# Exploring a nanobody against a nucleotidyltransferase family protein

The target is a nucleotidyltransferase family protein from an Elusimicrobiota bacterium, possibly a single domain of it.

Target sequence: MSVIILAGGNAECMRLGEDYVPKLMIPIGGKPLLEHHIEWLKAAGQDSIRLCLGVNADAVRSHFSDGSAWGVRLQYLVYQNRIGNAGMVKSLGAASLPDDTLVLLGDVWARFDLAKMFEFHRSHAGLATLALRKPVKDDGAQTVVMGPSRRVVSFPDYPSDDPEAMAAVPVWIIRRALLHHVPDEGPCSFLKDVFPAAVRAGHELYGFPVAGEALDIGTPERLDQLSRRYAKSLAA

Starting nanobody, numbered sequentially like the target: QVQLVESGGGLVQPRGSLRLSCAASGFTDSILLMSWYRQAPGKEREMVSTIFLFYNKINYSDSVKGRFTISRDNAKNTVYLHMNSLKPEDTAVYYCNANLLLDSPWGQGTQVTVSS

Co-folded model of the target and the binder:
């Protein structure tokens, strides 16, 4: 399986004083967030990773180099923010991608069983598998509703009173054929544009409810909470 | 909580040199970057230099670039400001600052005076 980390969008930096720090470099338990992602991906047998980075890419490259010190192979790509995350993946060219590609946004904390998610993805012929979690109060995540057999049926606006509503985790496995539905022009997002349009067009997408950790770390408060939880976990 | 203590300030002649130290104590593993700021009488506090602790990035203000050097000693949780070719315009109270996710503590400052 191919792995792409998208970490070049507007939400990829955090303001600290007069400086902007790449979220991938923010330490959790003394290790940068990207190092945690690498360890999680390696544990699932993934050791070849494409990093799509925007501003501050030099900071990430300077620390991680080719990834060999962490037992992985890192390829660095320039993120084209104006075309959106789906546009960015399509711009790599369908020929450069295998049939299945794991896409994750770099500002997520996700520590669920990837092997089971991949197993579920291979069990269906749909165009994608979307990681889903239970919604939380004041959730900023895209709401997703599944029907029977985990088929995705809709993407309602947040907040939703639907008891079946889930929150999207920005971790997806996509089939190469999905990229056929990404327009060649204009900004395009998987969650806001591609996935809803594919469902409306009758294509099959499936949800994977996660049993482990999947946390939105889009704010300093949520990152601090994660750091405290991680430190408590290590002490046990 | 993180506490910062500056030292090394003093009176120095023009074109002289001085080394400032900022020792961090407390929960120092959570520090993301450390900075030197300075404030001359009647002026706003301004950034002098910043060092990022998890990757090799250092920033300098244009007014000190080429004359000042920031460095760190991770074993001692200490950041240094090596000041060379000092000018009367460098006269200020120098403050150490650390940035964490939710907090940005300051030291009490150390006076640097360059005689005119």
């Amino acid at each position: 399986m191919s792995v792409i980390i998208l970490a070049g969008g507007n939400a990829e930096c955090m303001r600290l004083g007069e400086d902007y720090v790449p979220k991938l470099m923010i330490p959790i338990g003394g290790k940068p967030l990207l190092e945690h992602h690498i360890e999680w991906l390696k544990a699932a047998g993934q050791d070849s990773i494409r990093l799509c980075l925007g501003v501050n890419a030099d900071a990430v490259r300077s620390h991680f180099s080719d990834g060999s010190a962490w037992g992985v192979r890192l390829q660095y790509l320039v993120y084209q923010n104006r075309i959106g995350n789906a546009g960015m993946v399509k711009s790599l060219g369908a020929a450069s991608l295998p049939d299945d590609t794991l896409v994750l946004l770099g500002d997520v904390w996700a520590r669920f069983d990837l092997a089971k998610m991949f197993e579920f993805h291979r069990s269906h012929a749909g165009l994608a598998t979307l990681a889903l979690r239970k919604p939380v109060k004041d959730d900023g995540a895209q709401t997703v509703v599944m029907g029977p057999s985990r088929r995705v049926v809709s993407f309602p606006d947040y907040p939703s009173d639907d008891p079946e509503a889930m929150a999207a985790v920005p971790v997806w496995i996509i089939r190469r054929a999905l990229l056929h539905h990404v327009p060649d022009e204009g900004p395009c997002s998987f969650l806001k544009d591609v996935f809803p349009a594919a469902v409306r067009a009758g294509h099959e997408l499936y949800g994977f409810p996660v049993a482990g950790e999947a946390l939105d770390i889009g704010t300093p408060e949520r990152l601090d909470q994660l750091s405290r939880r991680y430190a408590k976990s290590l002490a046990a | 909580q993180v506490q910062l203590v500056e030292s090394g300030g003093g009176l120095v002649q023009p074109r002289g040199s001085l080394r400032l130290s900022c020792a961090a104590s407390g929960f120092t593993d959570s520090i993301l970057l450390m900075s030197w700021y300075r404030q001359a009488p009647g002026k706003e506090r301004e950034m002098v230099s910043t060092i990022f602790l998890f990757y090799n990035k250092i920033n300098y203000s244009d007014s000190v670039k080429g004359r000042f050097t920031i460095s760190r000693d991770n074993a001692k949780n200490t950041v240094y400001l090596h000041m060379n070719s000092l000018k009367p315009e460098d006269t200020a109270v120098y403050y150490c600052n650390a940035n964490l996710l939710l907090d940005s503590p300051w030291g009490q400052g150390t006076q640097v005076t360059v005689s005119s």

All structures and binding effects here are computed, not measured.

## 1. Position 32

The nanobody's Leu32, in CDR1, rests against the target's Leu16 and Pro27. What does isoleucine in its place do?

Result: The ranking is essentially unchanged, so the starting design remains the current lead. Isoleucine keeps those contacts and adds the target's Val21, suggesting either hydrophobic shape fits.

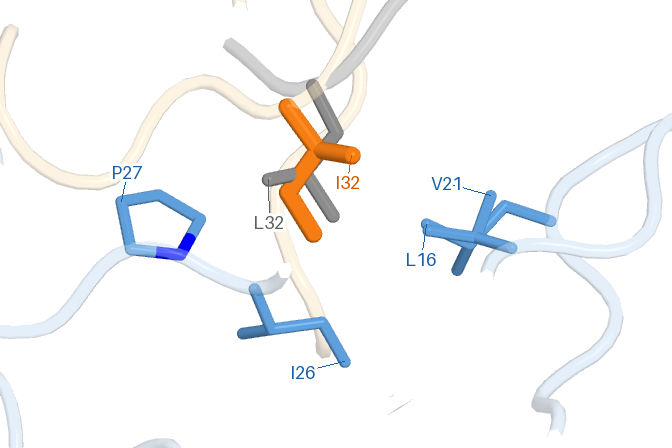
Isoleucine (orange) replaces Leu32 (gray) near target Leu16, Val21 and Pro27 (blue). The close-ups each come from a single predicted structure, whose polar contacts are dashed; only those that persist from model to model count as bonds in the text.

## 2. Positions 33 and 56

The binder's Leu33 grazes target Leu16 and Asp19, while its Asn56 brushes target Ser62. What follows from serine in place of Leu33 and aspartate in place of Asn56?

Result: The variant ranks far lower, with no reliable binding pose. Such light contacts do not explain the drop.

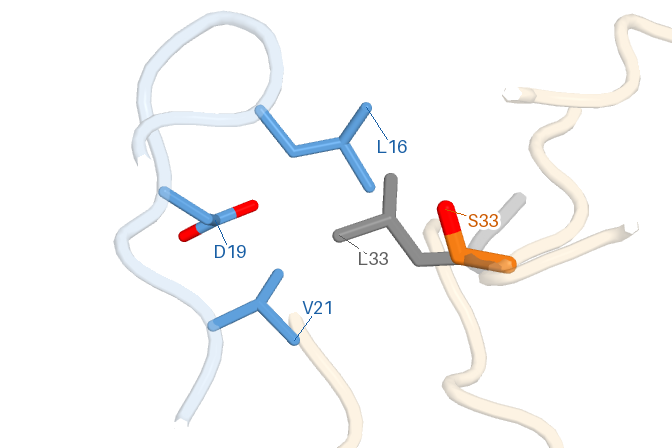
Serine replaces Leu33 near target Leu16, Asp19 and Val21.

## 3. Positions 54 and 102

Phe54 in CDR2 lies against target Pro27, and Leu102 in CDR3 against target Pro220, Glu221 and Asp224. How does the binder fare with leucine in place of Phe54 and phenylalanine in place of Leu102?

Result: The pair is predicted to diminish binding sharply, leaving the pose uncertain. Both positions stay hydrophobic, so shape probably matters, though either could be responsible.

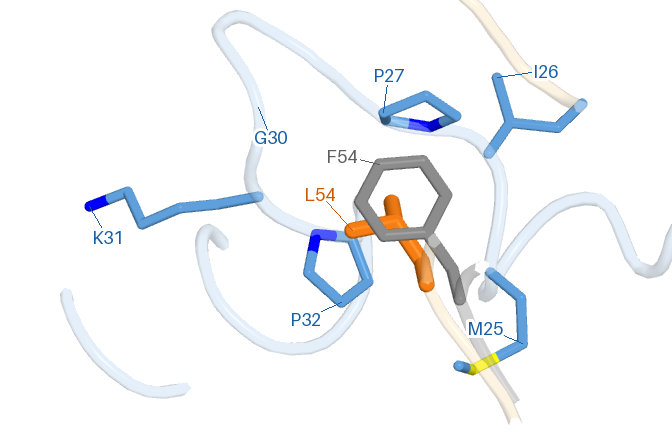
Leucine replaces Phe54 near target Pro27, Gly30 and Pro32.

## 4. Position 99

Asn99 in CDR3 touches target Leu16 and hydrogen-bonds to the backbone of target Gly17. What about arginine in its place?

Result: Arginine is predicted to boost binding, and this variant becomes the current lead. It packs against target Leu16, hydrogen-bonds to that residue's backbone and forms a salt bridge with target Asp19. The binder's Leu101 gains contact with target Leu16, while its Leu32 and Phe52 lose some packing. A long, positive side chain plausibly suits this mixed hydrophobic and acidic patch.

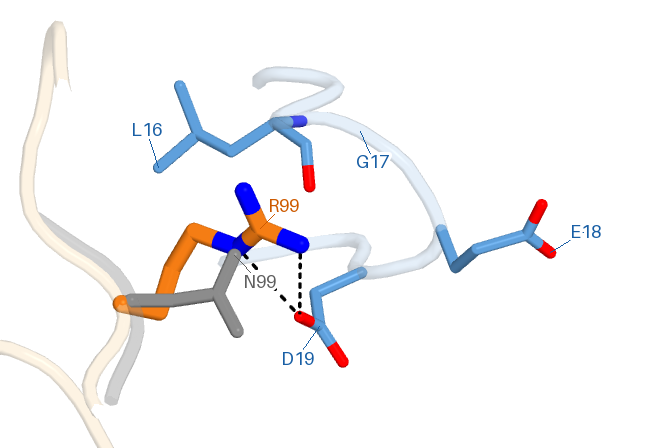
Arginine replaces Asn99 near target Leu16, Gly17 and Asp19.

## 5. Position 32

In the current lead, Leu32 sits against target Pro27. What happens with arginine in place of Leu32?

Result: This ranks much lower, and no dependable pose emerges. A long, charged side chain probably fits poorly among the target's nonpolar residues here.

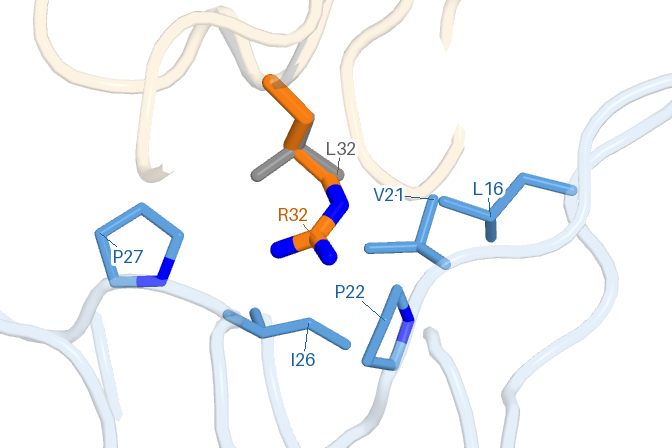
Arginine replaces Leu32, overlaid on the earlier design's pose, near target Leu16, Val21 and Pro27.

## 6. Positions 54 and 102

The binder's Phe54 meets target Pro27 and makes a backbone hydrogen bond to target His63; its Leu102 covers target Pro220, Glu221 and Asp224. What comes of tryptophan in place of Phe54 and lysine in place of Leu102?

Result: Predicted binding holds level, and the current lead stays. Tryptophan spreads across target Pro27, Gly30 and Pro32 without the His63 bond, while lysine retains target Glu221 and Asp224. Both may be tolerated, or their effects may cancel.

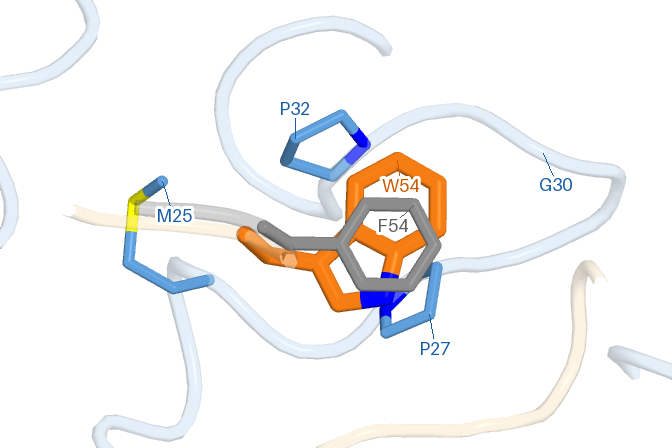
Tryptophan replaces Phe54 near target Pro27, Gly30 and Pro32.

## 7. Position 99

The binder's Arg99 engages target Leu16 through packing and a hydrogen bond, and target Asp19 through a salt bridge. How does lysine in its place compare?

Result: The two rank about equally, and arginine is retained. Lysine keeps the packing and salt bridge but not the hydrogen bond, which therefore seems dispensable.

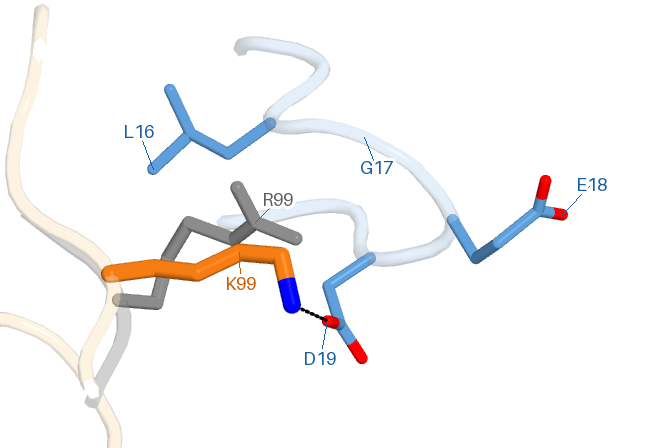
Lysine replaces Arg99 near target Leu16 and Asp19.

## 8. Positions 99 and 100

Beside Arg99, with its links to target Leu16 and Asp19, the binder's Leu100 only skims target Leu16. What of isoleucine in place of Arg99 and tyrosine in place of Leu100?

Result: The variant ranks far lower and cannot be placed with confidence. Losing the long, charged side chain may hurt, but so may tyrosine's bulk.

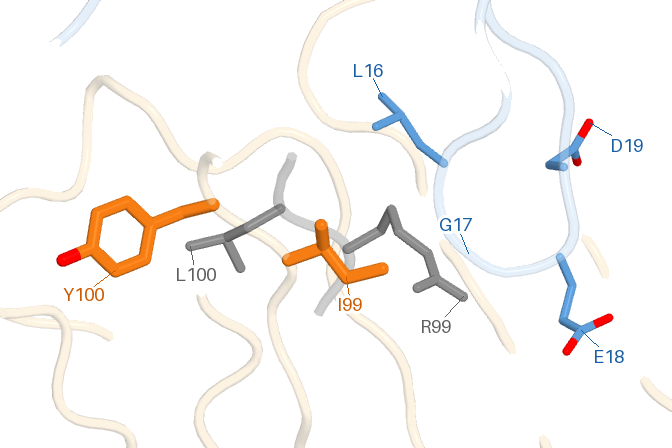
Isoleucine and tyrosine replace Arg99 and Leu100 near target Leu16 and Asp19.

## 9. Position 55

Tyr55 in CDR2 nestles against target Pro22, Met25 and Ala59. What does aspartate in its place do?

Result: It is predicted to diminish binding. Aspartate scarcely reaches target Ala59, and the binder's Phe54 shifts from target Pro27 toward Val21, Pro22 and Met25. A short, charged group apparently cannot cover this hydrophobic patch as the ring does.

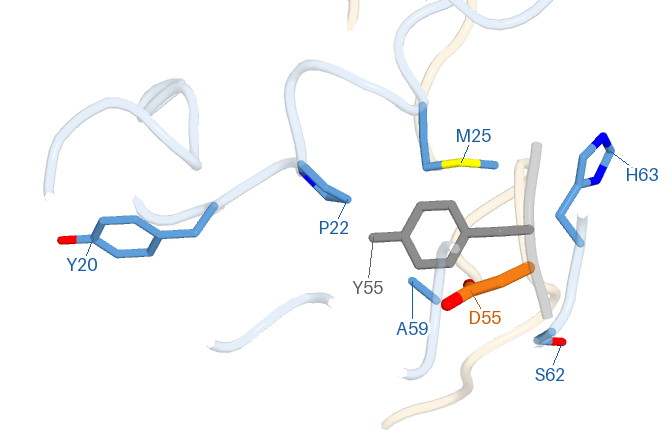
Aspartate replaces Tyr55 near target Pro22, Met25 and Ala59.

## 10. Position 29

Asp29 in CDR1 lightly touches target Pro27. How does asparagine in its place fare?

Result: The ranking barely moves, so the current lead stands. Asparagine makes no lasting target contact, and the charge here seems to matter little.

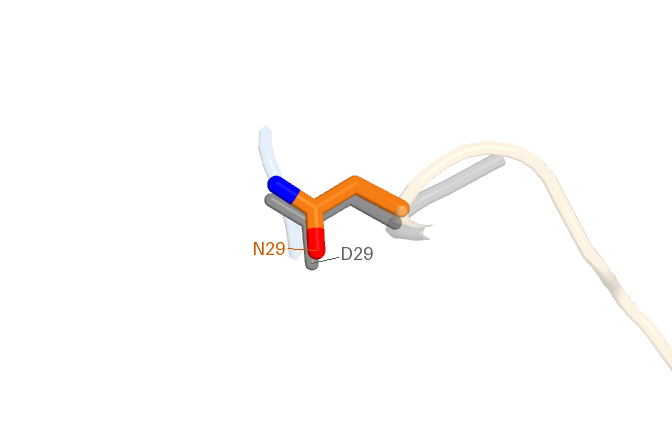
Asparagine replaces Asp29, with no target residue near enough to draw.

## 11. Position 102

The binder's Leu102 lies along a target helix at Pro220, Glu221 and Asp224. What changes with asparagine in its place?

Result: This variant ranks lower. Asparagine hydrogen-bonds to target Asp224 but gives up the packing. Even on an acidic surface, carbon contact seems worth more than that bond.

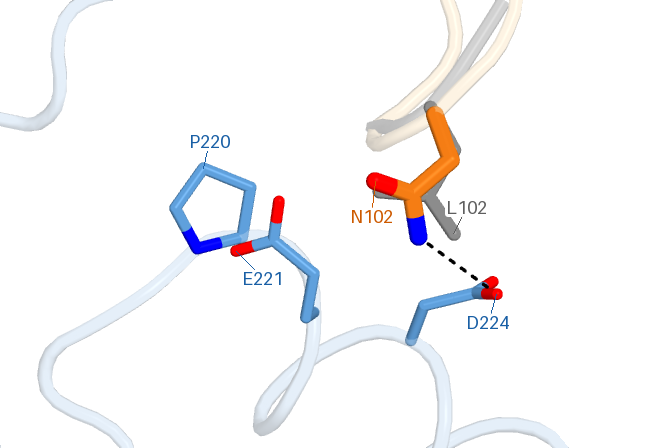
Asparagine replaces Leu102 near target Pro220, Glu221 and Asp224.

## 12. Positions 29 and 55

The binder's Asp29 grazes target Pro27, and its Tyr55 covers target Pro22, Met25 and Ala59. What about isoleucine in place of Asp29 and asparagine in place of Tyr55?

Result: Together they are predicted to diminish binding. Isoleucine only brushes target Asp224, Ser227 and Arg228, and asparagine hardly meets target Ala59. The binder's Phe54 again leaves target Pro27. The resemblance to variant 9 points to the missing ring, without isolating it.

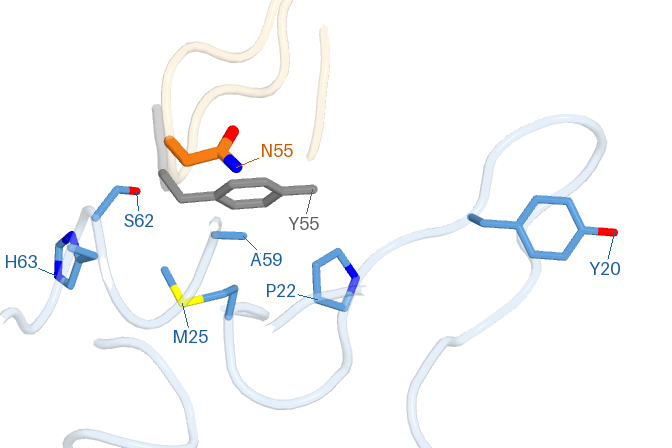
Asparagine replaces Tyr55 near target Pro22, Met25 and Ala59.

## 13. Positions 32 and 33

In the current lead, Leu32 contacts target Pro27 and Leu33 contacts target Asp19. What follows from isoleucine in place of Leu32 and serine in place of Leu33?

Result: The pair ranks higher and joins Arg99 in the current lead. Isoleucine spans target Val21 and Pro27, while serine barely reaches target Asp19. The binder's Phe52 now packs against that aspartate, and its Phe54 adds target Pro32. Arg99 loses its salt bridge, so better overall packing may explain the gain.

Neither replacement earns sole credit. Serine's presence here does cast suspicion on the binder's Asp56 in variant 2, although the backgrounds differ.

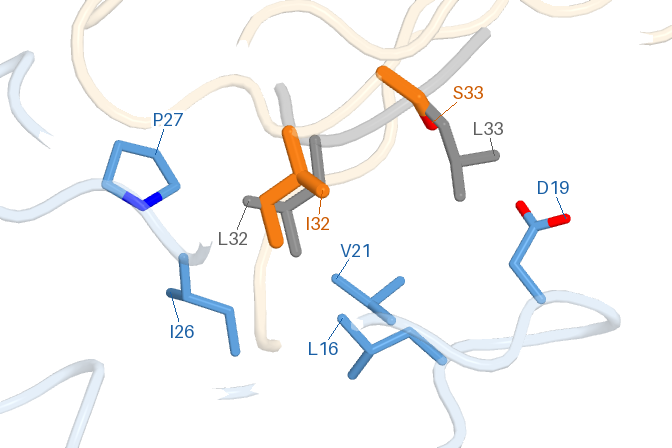
Isoleucine and serine replace Leu32 and Leu33 near target Asp19, Val21 and Pro27.

## 14. Positions 54 and 55

The binder's Phe54 now covers target Pro27, Gly30 and Pro32, with a backbone hydrogen bond to target His63. Its Tyr55 holds target Pro22, Met25 and Ala59. What happens with threonine in place of Phe54 and glutamine in place of Tyr55?

Result: The variant falls far lower in the ranking. Threonine hydrogen-bonds to the backbone of target Met25 but loses target Gly30 and His63, and glutamine loses target Ala59. Polar groups seem poor substitutes for these broad rings.

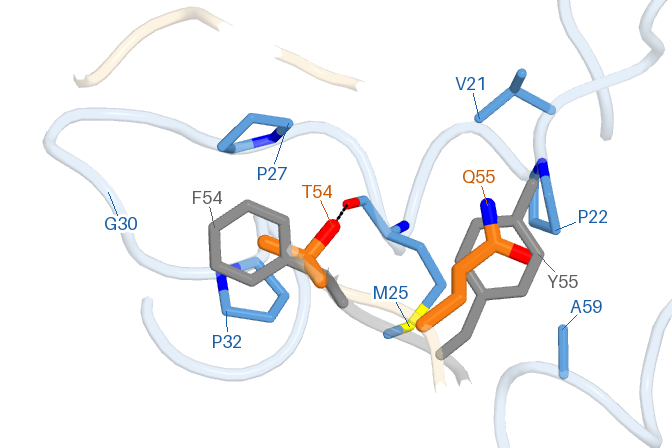
Threonine and glutamine replace Phe54 and Tyr55 near target Pro22, Met25 and Pro27.

## 15. Positions 54 and 101

Along with Phe54 on target Pro27, Gly30 and Pro32, the binder has Leu101 bridging target Leu16, Ile26, Pro220, Leu223 and Asp224. What comes of isoleucine in place of Phe54 and serine in place of Leu101?

Result: This is predicted to diminish binding greatly. Isoleucine loses target Gly30. Serine hydrogen-bonds to target Asp224 but loses target Leu16, Ile26 and Pro220. Reduced hydrophobic coverage is the likely cause, at either position or both.

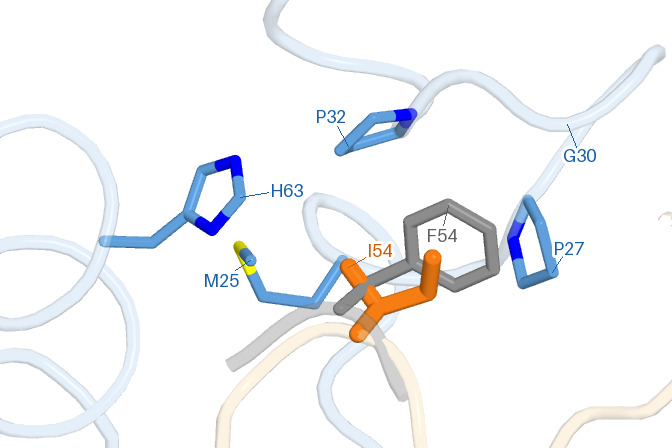
Isoleucine replaces Phe54 near target Pro27, Pro32 and His63.

## 16. Position 31

Ile31 in CDR1 has only glancing contact with target Pro27. What does valine in its place do?

Result: Predicted binding is much the same, and isoleucine stays. Valine's contact is equally faint, consistent with a peripheral position.

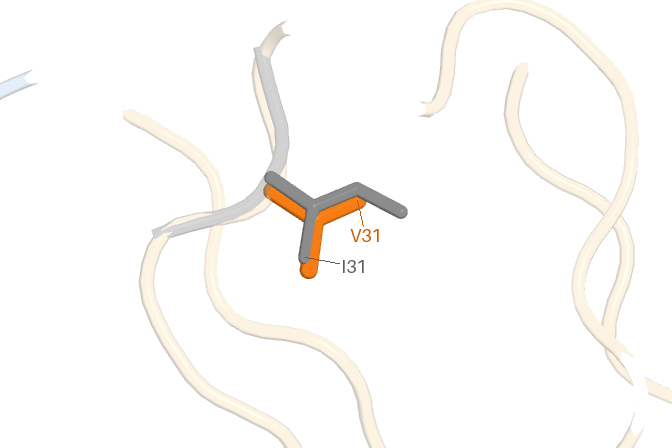
Valine replaces Ile31, with no target residue near enough to draw.

## What this target wants

The best design is variant 13, carrying Ile32, Ser33 and Arg99. It ranks far higher than the start and has a confidently predicted interface.

Final sequence: QVQLVESGGGLVQPRGSLRLSCAASGFTDSIISMSWYRQAPGKEREMVSTIFLFYNKINYSDSVKGRFTISRDNAKNTVYLHMNSLKPEDTAVYYCNARLLLDSPWGQGTQVTVSS

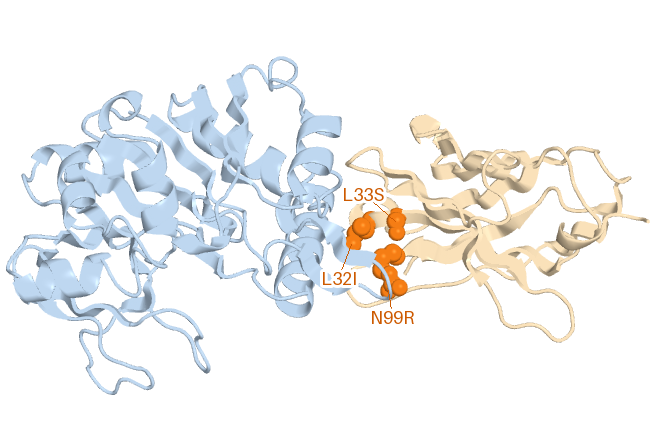
The final complex shows the target in pale blue, the binder in pale orange and the changed side chains as orange spheres.

The predictions favor broad nonpolar coverage. In CDR2, that means aromatic rings at binder position 54, over target Pro27, Gly30 and Pro32, and at 55, over target Pro22, Met25 and Ala59. In CDR3, they favor leucine at 101, reaching from target Leu16 to Leu223, and at 102, along the target's Pro220 helix.

Binder position 99 suits arginine or lysine against target Leu16, though the salt bridge appears optional. In CDR1, isoleucine at 32 with serine at 33 is preferred, while 29 and 31 tolerate conservative replacements.

The predictions argue against arginine at binder position 32, short polar residues at 55 or 102, and trading packing for an isolated hydrogen bond. Smaller residues at 54, serine at 101 and aspartate at 56 are also suspect, though each appears only in paired replacements.